A nanobody on a bacterial helix-turn-helix regulator: reading an interface one substitution at a time

The target is a helix-turn-helix transcriptional regulator from Flavobacteriales, a member of a protein family that typically binds DNA. The sequence used here may be one domain of it.

Target sequence: MVDKIDFQKALGRRIKDLRETKNVSQAELAALCNFEKSNMNRIESGKTCPSSYTLYKISTALEVKLSEVTSVIS

The binder is a nanobody, a single antibody domain that contacts its target mainly through three loops, CDR1, CDR2 and CDR3. Its residues are numbered sequentially along the chain.

Starting binder sequence: QVQLVESGGGSVQPGGSLRLSCVVSGYTDSIRRLGWFRQVPGKGLEWVSGIFRRNGRAYYADSVKGRFTISQDNAKNTVYLQMNSLKPEDTAMYYCAARGLDRGSGQYYDYWGKGTQVTVSS

Backbone model:
């Protein structure tokens, strides 16, 4: 079982990788999701565990499947 | 194919206002989102603002919130950027960009204008 902190870091890294593949800035992704940029930074750096609805908004903004966002490995 | 043409740039004193226009032509029904970017010579592109074409939802970079307003007139295929309380740091080449239905590129924005210069100085 993956510890919560390690899970958060893996999830944040996955989100960052997906965003950077699309060449979308953190500021734009935050605005698309109606987040403060600091919230987006905390998510990507693994400082917080986003809700499933937050992950859905991110996947929609990046135009990827939610399963691609949540496909993290312990 | 889609073409974007910016206009409305110019020189203005600090505290002044300008309104940029971006006229969209070609297969305009394929456009889902439009945005404004800016670039200072020697620097990278900075995202400024965006708008969803379907519902007019607008969103902004923190550096321009409260001073800039993006809007659209879909009957004229035009997107506007009203820039108020302009500062010297807003000096840049401003580009209009659009996201279409095309899924083939690695970039989020498929179409770009050639830009319009905004200069804020006394």
């Amino acid at each position: 079982m993956v510890d919560k902190i390690d899970f958060q870091k893996a999830l944040g890294r996955r989100i960052k990788d997906l965003r950077e593949t699309k060449n979308v800035s953190q500021a734009e992704l935050a605005a698309l999701c109606n987040f403060e940029k600091s919230n987006m930074n905390r998510i990507e750096s693994g400082k917080t565990c986003p809700s499933s609805y937050t992950l859905y908004k991110i996947s929609t903004a990046l135009e990827v499947k939610l399963s691609e966002v949540t496909s993290v490995i312990s | 194919q889609v073409q974007l043409v910016e206009s409305g740039g110019g020189s203005v004193q600090p505290g002044g206002s300008l309104r940029l226009s971006c006229v969209v032509s070609g297969y305009t029904d394929s456009i889902r989102r439009l945005g404004w970017f800016r670039q200072v010579p020697g620097k990278g592109l900075e995202w400024v603002s965006g708008i969803f074409r379907r519902n007019g939802r607008a969103y902004y970079a923190d550096s321009v919130k409260g001073r800039f307003t993006i809007s659209q007139d879909n009957a004229k295929n035009t997107v506007y950027l009203q820039m108020n309380s302009l500062k010297p740091e807003d000096t840049a080449m401003y580009y209009c960009a659009a996201r279409g239905l095309d899924r083939g590129s690695g970039q989020y924005y498929d179409y770009w204008g050639k830009g319009t210069q905004v200069t804020v100085s006394s």

Structures and effects alike are computed: each reported effect rests on how a structure prediction model scores the interface, and nothing here is measured.

The modelled site on the target combines a small nonpolar surface, Ala27, Ala31 and Leu32, with charged residues, Lys22, Glu28 and Glu63, and exposed backbone near Leu32 and Ala61. In the starting binder, Arg32 and Arg33 of CDR1 form salt bridges with the target's Glu63. Trp47, a framework residue, lies against Ala27, Glu28 and Ala31. From CDR2, Phe52 covers Leu32, Tyr59 covers Ala31 and Leu32, and the side chain of Arg57 hydrogen-bonds to the backbone of Leu32. CDR3 reaches Lys22, Asn23, Val24, Glu28, Ala61 and Glu63. Each candidate below is compared with the baseline, the best design so far.

The first candidate combines Arg32Lys in CDR1 with Tyr108Ser in CDR3. Its predicted binding is essentially unchanged, so the starting binder remains the baseline. Lys32 preserves the salt bridge with the target's Glu63, as expected when one positive charge replaces another. Ser108 keeps the backbone-to-backbone hydrogen bond with Lys22 but gives up Tyr108's packing on Lys22 and Val24 and its side-chain hydrogen bond to the backbone of Ala61. The contacts do not show why this loss goes unpunished.

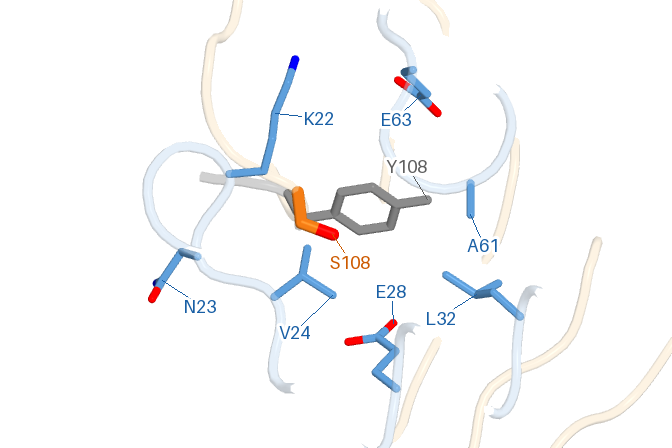
Tyr108Ser in close-up, with the old side chain gray, the new one orange, and target residues Lys22, Asn23, Val24, Glu28, Leu32, Ala61 and Glu63 blue. These views use one predicted model apiece and draw its polar contacts as dashes; the text goes by what most predictions agree on, which may be fewer bonds.

The second candidate carries two CDR3 substitutions, Arg99Tyr and Asp110Tyr. It is a better predicted binder and becomes the baseline. Arg99 pairs with the target's Glu63 but sits close to the like-charged Lys22. Tyr99 instead packs on Lys22, Leu62 and Glu63, and its side chain hydrogen-bonds to the backbone of Leu62. Asp110 has no steady contact, whereas Tyr110 packs on Glu28 and hydrogen-bonds to it. The whole pose shifts: Arg33 exchanges its salt bridge with Glu63 for one with Glu28 and now also packs on Leu32, while Arg57 loses its bond to the backbone of Leu32. Relief of the charge clash at Lys22 may contribute, but the two substitutions cannot be ranked.

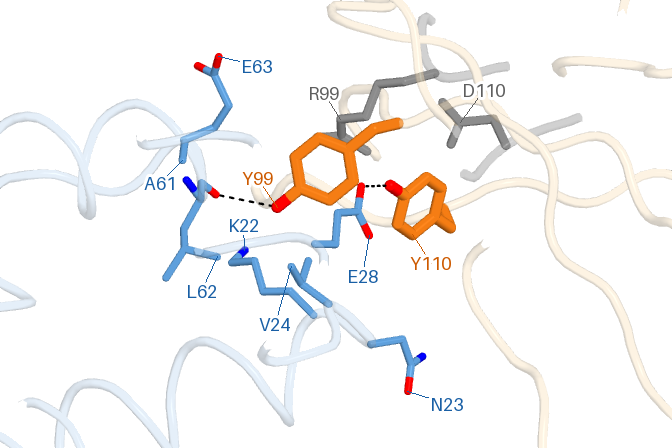
Arg99Tyr and Asp110Tyr in close-up, with target residues Lys22, Asn23, Val24, Glu28, Ala61, Leu62 and Glu63.

Next comes Tyr59Ile in CDR2, alone. The modelled interface improves, and Ile59 is carried forward. In the shifted pose, Tyr59 hydrogen-bonds to the target's Glu28 and packs on Leu32. Ile59 abandons that hydrogen bond but packs on both Ala31 and Leu32, and the neighbouring Arg57 gains side-chain hydrogen bonds to the backbones of the same two residues. A plausible reading is that an aliphatic side chain suits this nonpolar patch.

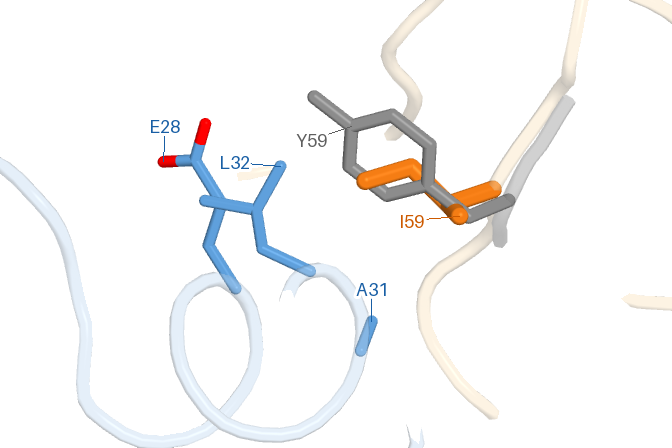
Tyr59Ile in close-up, with target residues Glu28, Ala31 and Leu32.

Another candidate pairs Gly104Ser with Gln107Glu, both in CDR3. It is predicted to bind more weakly, and the baseline stands. Position 104 has no steady contact before or after. Gln107 makes only marginal contact with the target's Lys22, Val64 and Glu68, and Glu107 is left with a slight touch on Thr21. Elsewhere, Tyr99 gains packing on Val24 but loses its bond to the backbone of Leu62, Arg33 loses its bond to the backbone of Ala61, and Arg32 no longer packs on Glu63. An added negative charge may be unwelcome near Glu68, though the pair leaves the cause open.

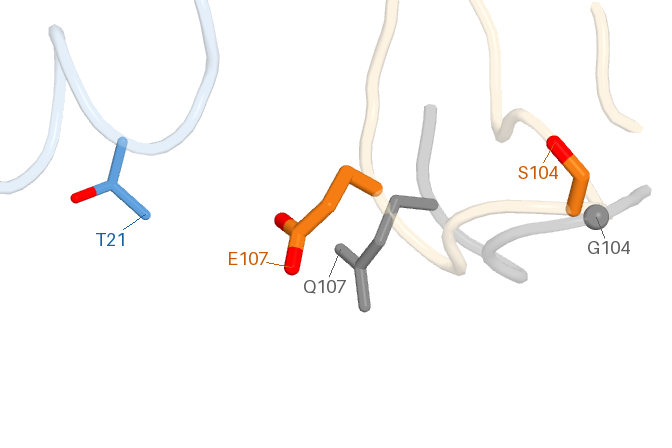
Gly104Ser and Gln107Glu in close-up, the old binder laid onto the new pose, with target residue Thr21.

The following candidate joins Arg33Leu in CDR1 to Tyr108Phe in CDR3. It is a much poorer predicted binder and is set aside. In the baseline, Arg33 forms a salt bridge with the target's Glu28, packs on Leu32 and hydrogen-bonds through its side chain to the backbone of Ala61; Tyr108 makes a backbone hydrogen bond to Lys22 and packs on Glu63. The model cannot place the altered binder reliably, so no replacement contacts can be read. Leucine's lack of charge opposite Glu28 is a likely factor, but the effect of Phe108 is not separated from it.

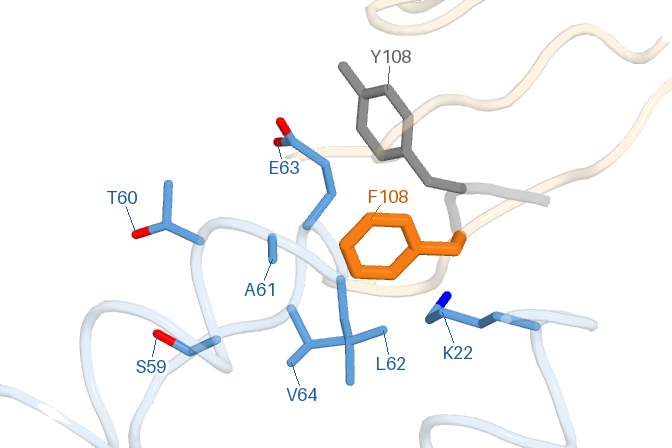
Tyr108Phe in close-up, the variant laid onto the earlier design's pose, with target residues Lys22, Ser59, Thr60, Ala61, Leu62, Glu63 and Val64.

Tyr110Asn, in CDR3, is then tried alone. Predicted binding becomes much worse, and Tyr110 stays. This tyrosine packs on the target's Asn23 and Glu28 and hydrogen-bonds to Glu28; with asparagine, the model settles on no dependable pose. Asparagine has neither the aromatic ring nor the phenol hydroxyl, which probably leaves this contact unfilled.

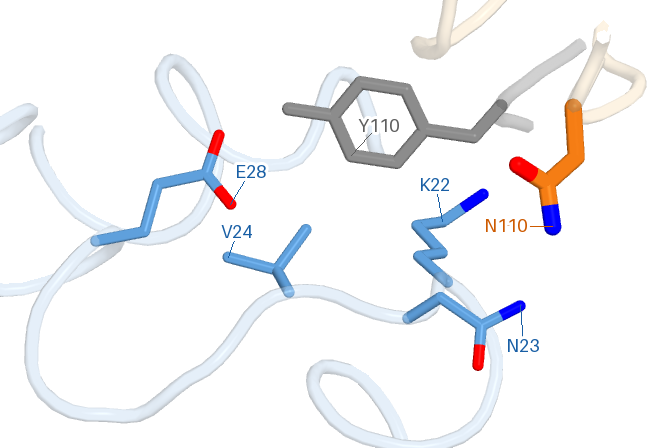
Tyr110Asn in close-up, the variant laid onto the earlier design's pose, with target residues Lys22, Asn23, Val24 and Glu28.

Arg32Ser, in CDR1, is the next single substitution. The modelled interface deteriorates, so Arg32 remains in the baseline. Arg32 both packs on the target's Glu63 and forms a salt bridge with it, whereas Ser32 has no steady contact. Tyr109 also loses its packing on Lys22. Removing a positive charge opposite Glu63 plausibly accounts for the cost.

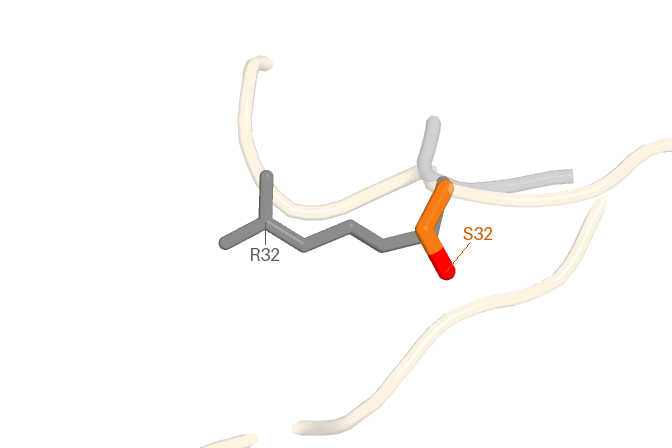
Arg32Ser in close-up, the old binder laid onto the new pose, with no target residue near enough to be drawn.

Tyr99Arg returns position 99 of CDR3 to its starting residue, now within the altered interface. It is predicted to bind much worse, and the baseline keeps Tyr99. The tyrosine's packing on the target's Lys22, Leu62 and Glu63, and its hydrogen bond to the backbone of Leu62, have no readable replacement because the new pose is unreliable. Renewed repulsion between arginine and Lys22 is a reasonable inference.

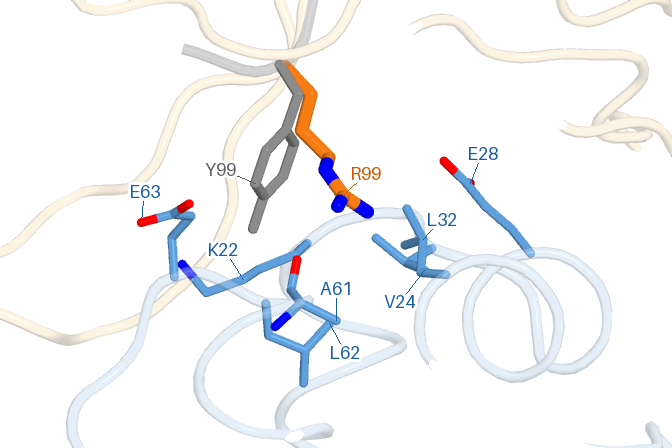
Tyr99Arg in close-up, the variant laid onto the earlier design's pose, with target residues Lys22, Val24, Glu28, Leu32, Ala61, Leu62 and Glu63.

In CDR2, Arg57Val is tested by itself. This candidate is a much poorer predicted binder, and Arg57 is retained. Arg57 hydrogen-bonds through its side chain to the backbones of the target's Ala31 and Leu32; Val57 makes no steady contact. Valine's side chain cannot form hydrogen bonds, which offers a simple explanation.

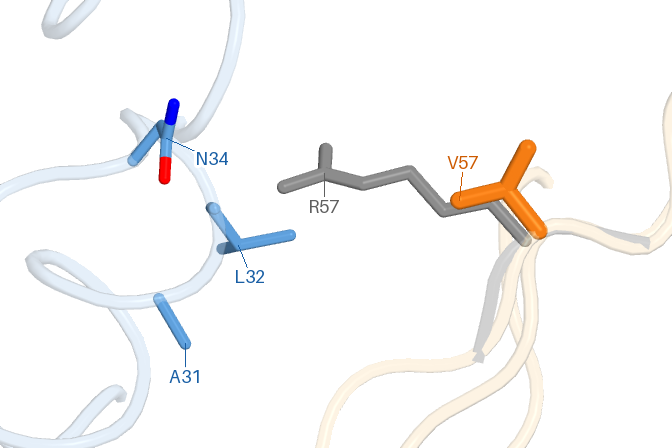
Arg57Val in close-up, with target residues Ala31, Leu32 and Asn34.

A further candidate combines Tyr99Arg with Gln107Glu in CDR3. Its predicted binding is much weaker than the baseline's, which is unchanged. Again the contacts of Tyr99 with the target's Lys22, Leu62 and Glu63 have no dependable successor, nor do the marginal ones of Gln107. Since Tyr99Arg alone is similarly damaging, it probably dominates here, and the acid at 107 offers no evident rescue.

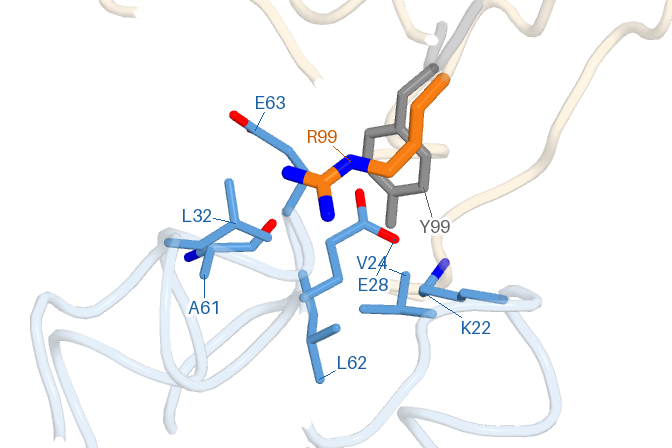
Tyr99Arg in close-up, the variant laid onto the earlier design's pose, with target residues Lys22, Val24, Glu28, Leu32, Ala61, Leu62 and Glu63.

Ile59Val in CDR2 and Tyr108Pro in CDR3 are introduced together. The modelled interface deteriorates sharply, and neither is adopted. Val59 still packs on the target's Ala31 but no longer on Leu32. Pro108 packs on Lys22 but loses the backbone hydrogen bond to it and the packing on Glu63. The side-chain bonds of Arg33, Arg57 and Tyr99 to the backbones of Ala61, Ala31 and Leu62 also vanish, and Asp62 comes near the like-charged Glu36. Valine's smaller size may explain the lost contact with Leu32, but the overall decline belongs to the pair.

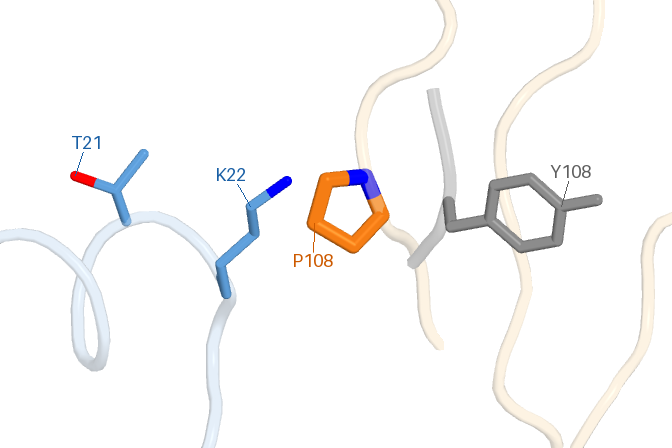
Tyr108Pro in close-up, the old binder laid onto the new pose, with target residues Thr21 and Lys22.

Asn55Asp, in CDR2, comes next as a single substitution. It is a better predicted binder, and Asp55 joins the baseline. Neither the asparagine nor the aspartate has a steady contact with the target. The only listed difference is a loss: Arg57 drops its bond to the backbone of Ala31 while keeping the one to Leu32. The contacts therefore do not explain the gain.

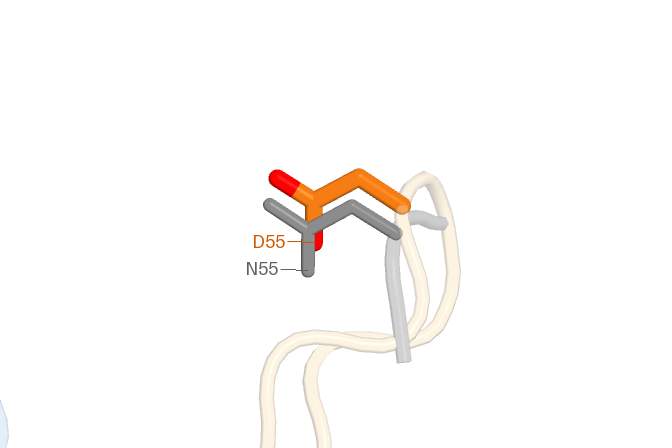
Asn55Asp in close-up, with no target residue near enough to be drawn.

Two CDR3 aromatics change in the candidate with Tyr99His and Tyr109Phe. It is predicted to bind much more weakly, and both tyrosines stay. His99 hydrogen-bonds through its side chain to the backbone of the target's Lys22 but forfeits the packing on Lys22, Leu62 and Glu63 and the bond to the backbone of Leu62. Tyr109 packs on Thr21 and Lys22, while Phe109 only grazes Asn23. Arg33 loses its bond to the backbone of Ala61, and Tyr108 its backbone bond to Lys22. Histidine's smaller ring may cover this surface less well, though the two changes are not separated.

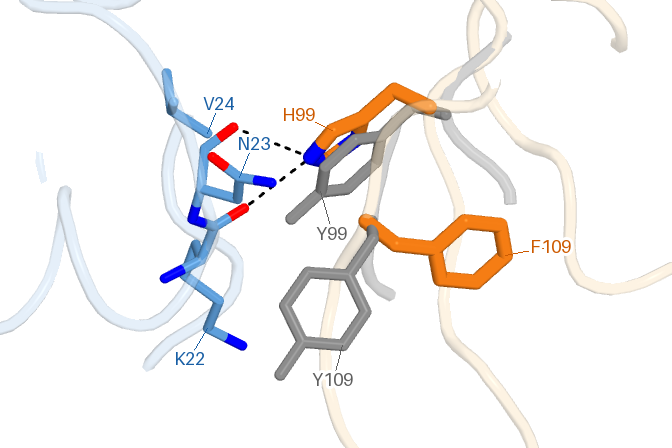
Tyr99His and Tyr109Phe in close-up, the old binder laid onto the new pose, with target residues Lys22, Asn23 and Val24.

Arg33Tyr in CDR1 is next joined to Tyr99Phe in CDR3. Predicted binding is much worse, and the baseline holds. No trustworthy pose emerges to show what Tyr33 or Phe99 would touch. Tyr33 lacks the positive charge that Arg33 presents to the target's Glu28, a likely handicap; Phe99 lacks the hydroxyl of Tyr99, but its share of the effect is unknown.

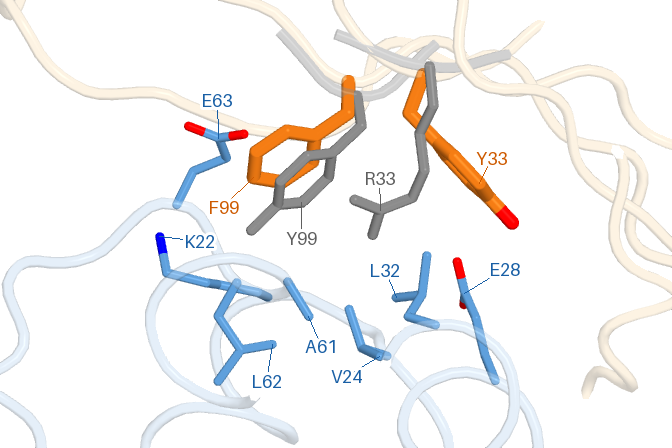
Arg33Tyr and Tyr99Phe in close-up, the variant laid onto the earlier design's pose, with target residues Lys22, Val24, Glu28, Leu32, Ala61, Leu62 and Glu63.

Arg32Ser reappears, this time with Phe52Ile in CDR2. The pair is predicted to bind better, and both residues enter the baseline. Ser32 loses the salt bridge but still packs on the target's Glu63. Ile52 packs on Leu32, as Phe52 does. Because Arg32Ser alone is unfavourable in an earlier baseline, Ile52 may compensate by suiting the nonpolar Leu32, but Phe52Ile is never isolated.

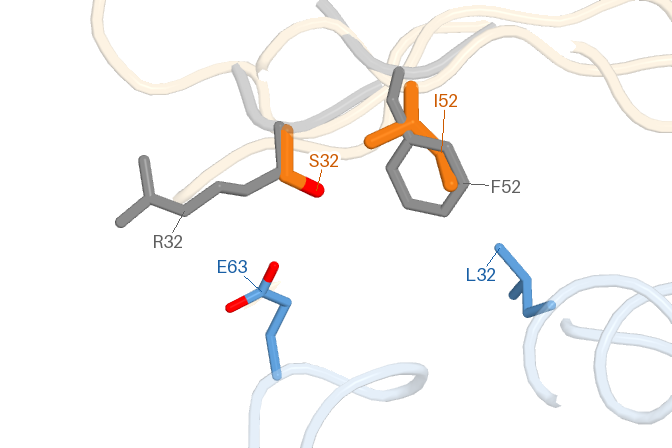
Arg32Ser and Phe52Ile in close-up, with target residues Leu32 and Glu63.

The next candidate has Ser32Asn in CDR1 and Tyr108Leu in CDR3. It is a much poorer predicted binder, leaving Ser32 and Tyr108 in place. Ser32 packs on the target's Glu63, as does Tyr108, which also makes a backbone hydrogen bond to Lys22. The altered binder has no reliable pose, and the contacts do not reveal which substitution is responsible.

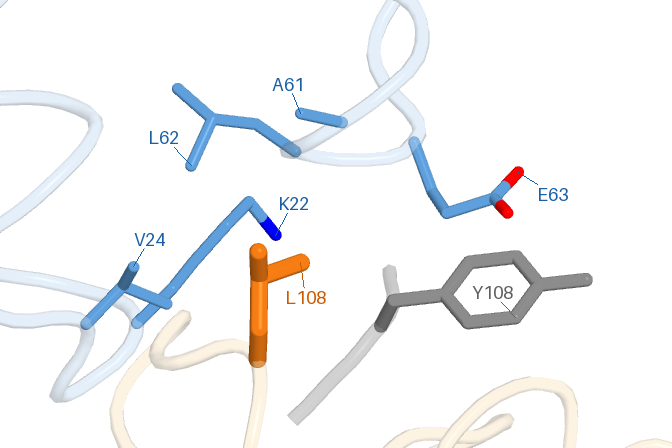
Tyr108Leu in close-up, the variant laid onto the earlier design's pose, with target residues Lys22, Val24, Ala61, Leu62 and Glu63.

Tyr110Phe, in CDR3, removes a single hydroxyl group. The modelled interface deteriorates greatly, and Tyr110 is kept. Tyr110 packs on the target's Asn23 and Glu28 and hydrogen-bonds to Glu28. Phenylalanine retains the aromatic ring but cannot make that side-chain hydrogen bond, so the hydroxyl appears important, although the model gives no dependable new pose.

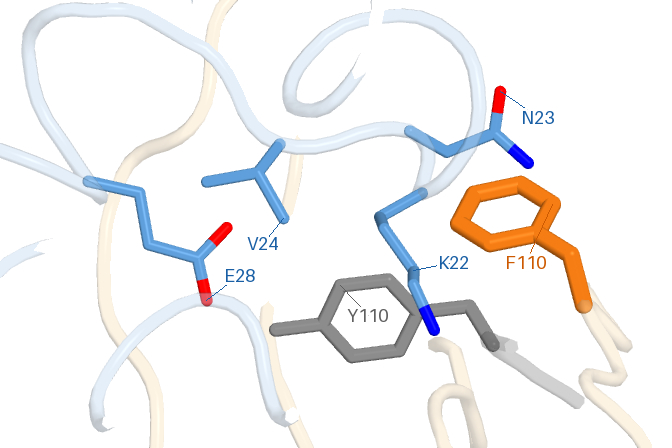
Tyr110Phe in close-up, with target residues Lys22, Asn23, Val24 and Glu28.

Arg33Val in CDR1 is then combined with Tyr108His in CDR3. Predicted binding falls far below the baseline's, and neither substitution is kept. Arg33's salt bridge with the target's Glu28, packing on Leu32 and bond to the backbone of Ala61 have no readable substitute, nor do the contacts of Tyr108. Valine's missing charge is a plausible contributor, while the effect of His108 remains unresolved.

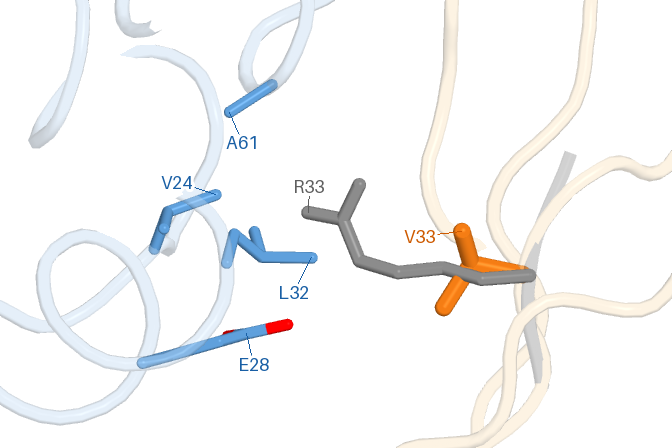
Arg33Val in close-up, the variant laid onto the earlier design's pose, with target residues Val24, Glu28, Leu32 and Ala61.

Tyr99Glu and Tyr109Met alter CDR3 together. This candidate is predicted to bind much worse, and the baseline is unchanged. Tyr99 packs on the target's Lys22, Leu62 and Glu63, and Tyr109 packs on Lys22; the model finds no convincing pose for their replacements. Glutamate at 99 may be repelled by Glu63, but Met109 is not tested separately.

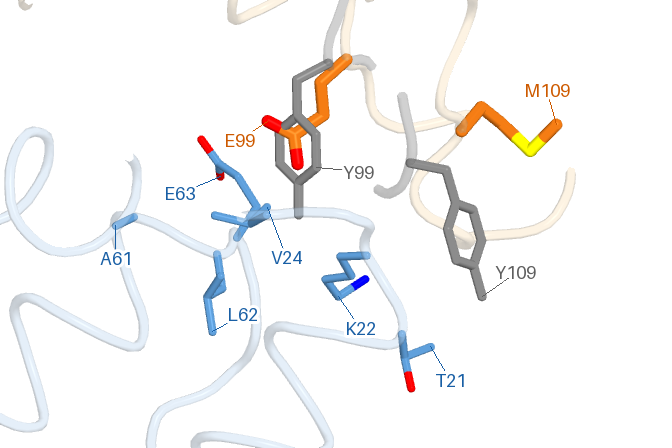
Tyr99Glu and Tyr109Met in close-up, the variant laid onto the earlier design's pose, with target residues Thr21, Lys22, Val24, Ala61, Leu62 and Glu63.

The series ends here, and the best design is the candidate that introduced Arg32Ser with Phe52Ile. It also carries Asn55Asp, Tyr59Ile, Arg99Tyr and Asp110Tyr. It is a much better predicted binder than the starting nanobody, though the model is only moderately confident in its interface.

Best binder sequence: QVQLVESGGGSVQPGGSLRLSCVVSGYTDSISRLGWFRQVPGKGLEWVSGIIRRDGRAIYADSVKGRFTISQDNAKNTVYLQMNSLKPEDTAMYYCAAYGLDRGSGQYYYYWGKGTQVTVSS

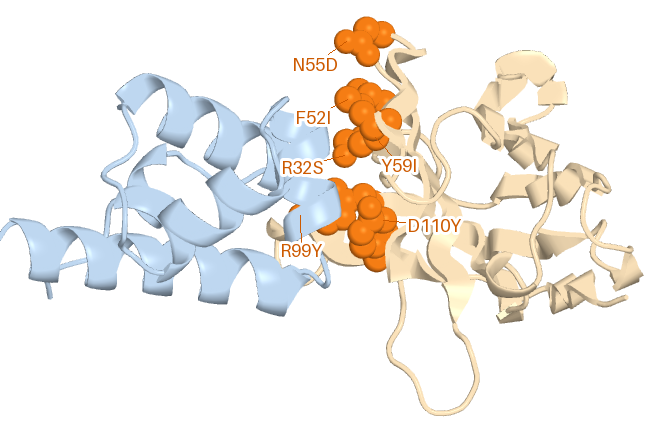
The whole final complex, with the target pale blue, the binder pale orange, and the side chains that differ from the start shown as orange spheres.

Taken together, the predictions favor a binder that meets this target with tyrosines in CDR3, aliphatic side chains over its nonpolar patch, and well-placed arginines. The clearest requirement is Tyr110: losing the hydroxyl alone, or the ring as well, is strongly unfavourable, consistent with its contacts to Asn23 and Glu28. Tyr99 suits the surface formed by Lys22, Leu62 and Glu63. Arginine there is clearly disfavoured in the improved pose, while histidine, phenylalanine and glutamate fail only in combinations. Arg57 should keep its side-chain hydrogen bonding to the target's backbone near Leu32; valine cannot replace it.

At position 59, isoleucine is favoured over tyrosine against Ala31 and Leu32, and shortening it to valine looks unwise, though that was tried only alongside Tyr108Pro. Isoleucine at 52 is promising for the same patch but arrives with Ser32. Arg33 appears to need its positive charge near Glu28, since every uncharged replacement accompanies a large predicted loss, always with a second change. Position 32 depends on context: a positive charge can pair with Glu63, yet serine is accepted alongside Ile52.

Tyr108 and Tyr109 are best left alone in the improved pose, although no single substitution proves either essential. An acid at 107 has no support, and Asp55 is favoured for reasons the contacts do not show. The main things to avoid are a positive charge at 99 beside Lys22, the loss of Tyr110's hydroxyl, and the loss of Arg57's hydrogen bonds.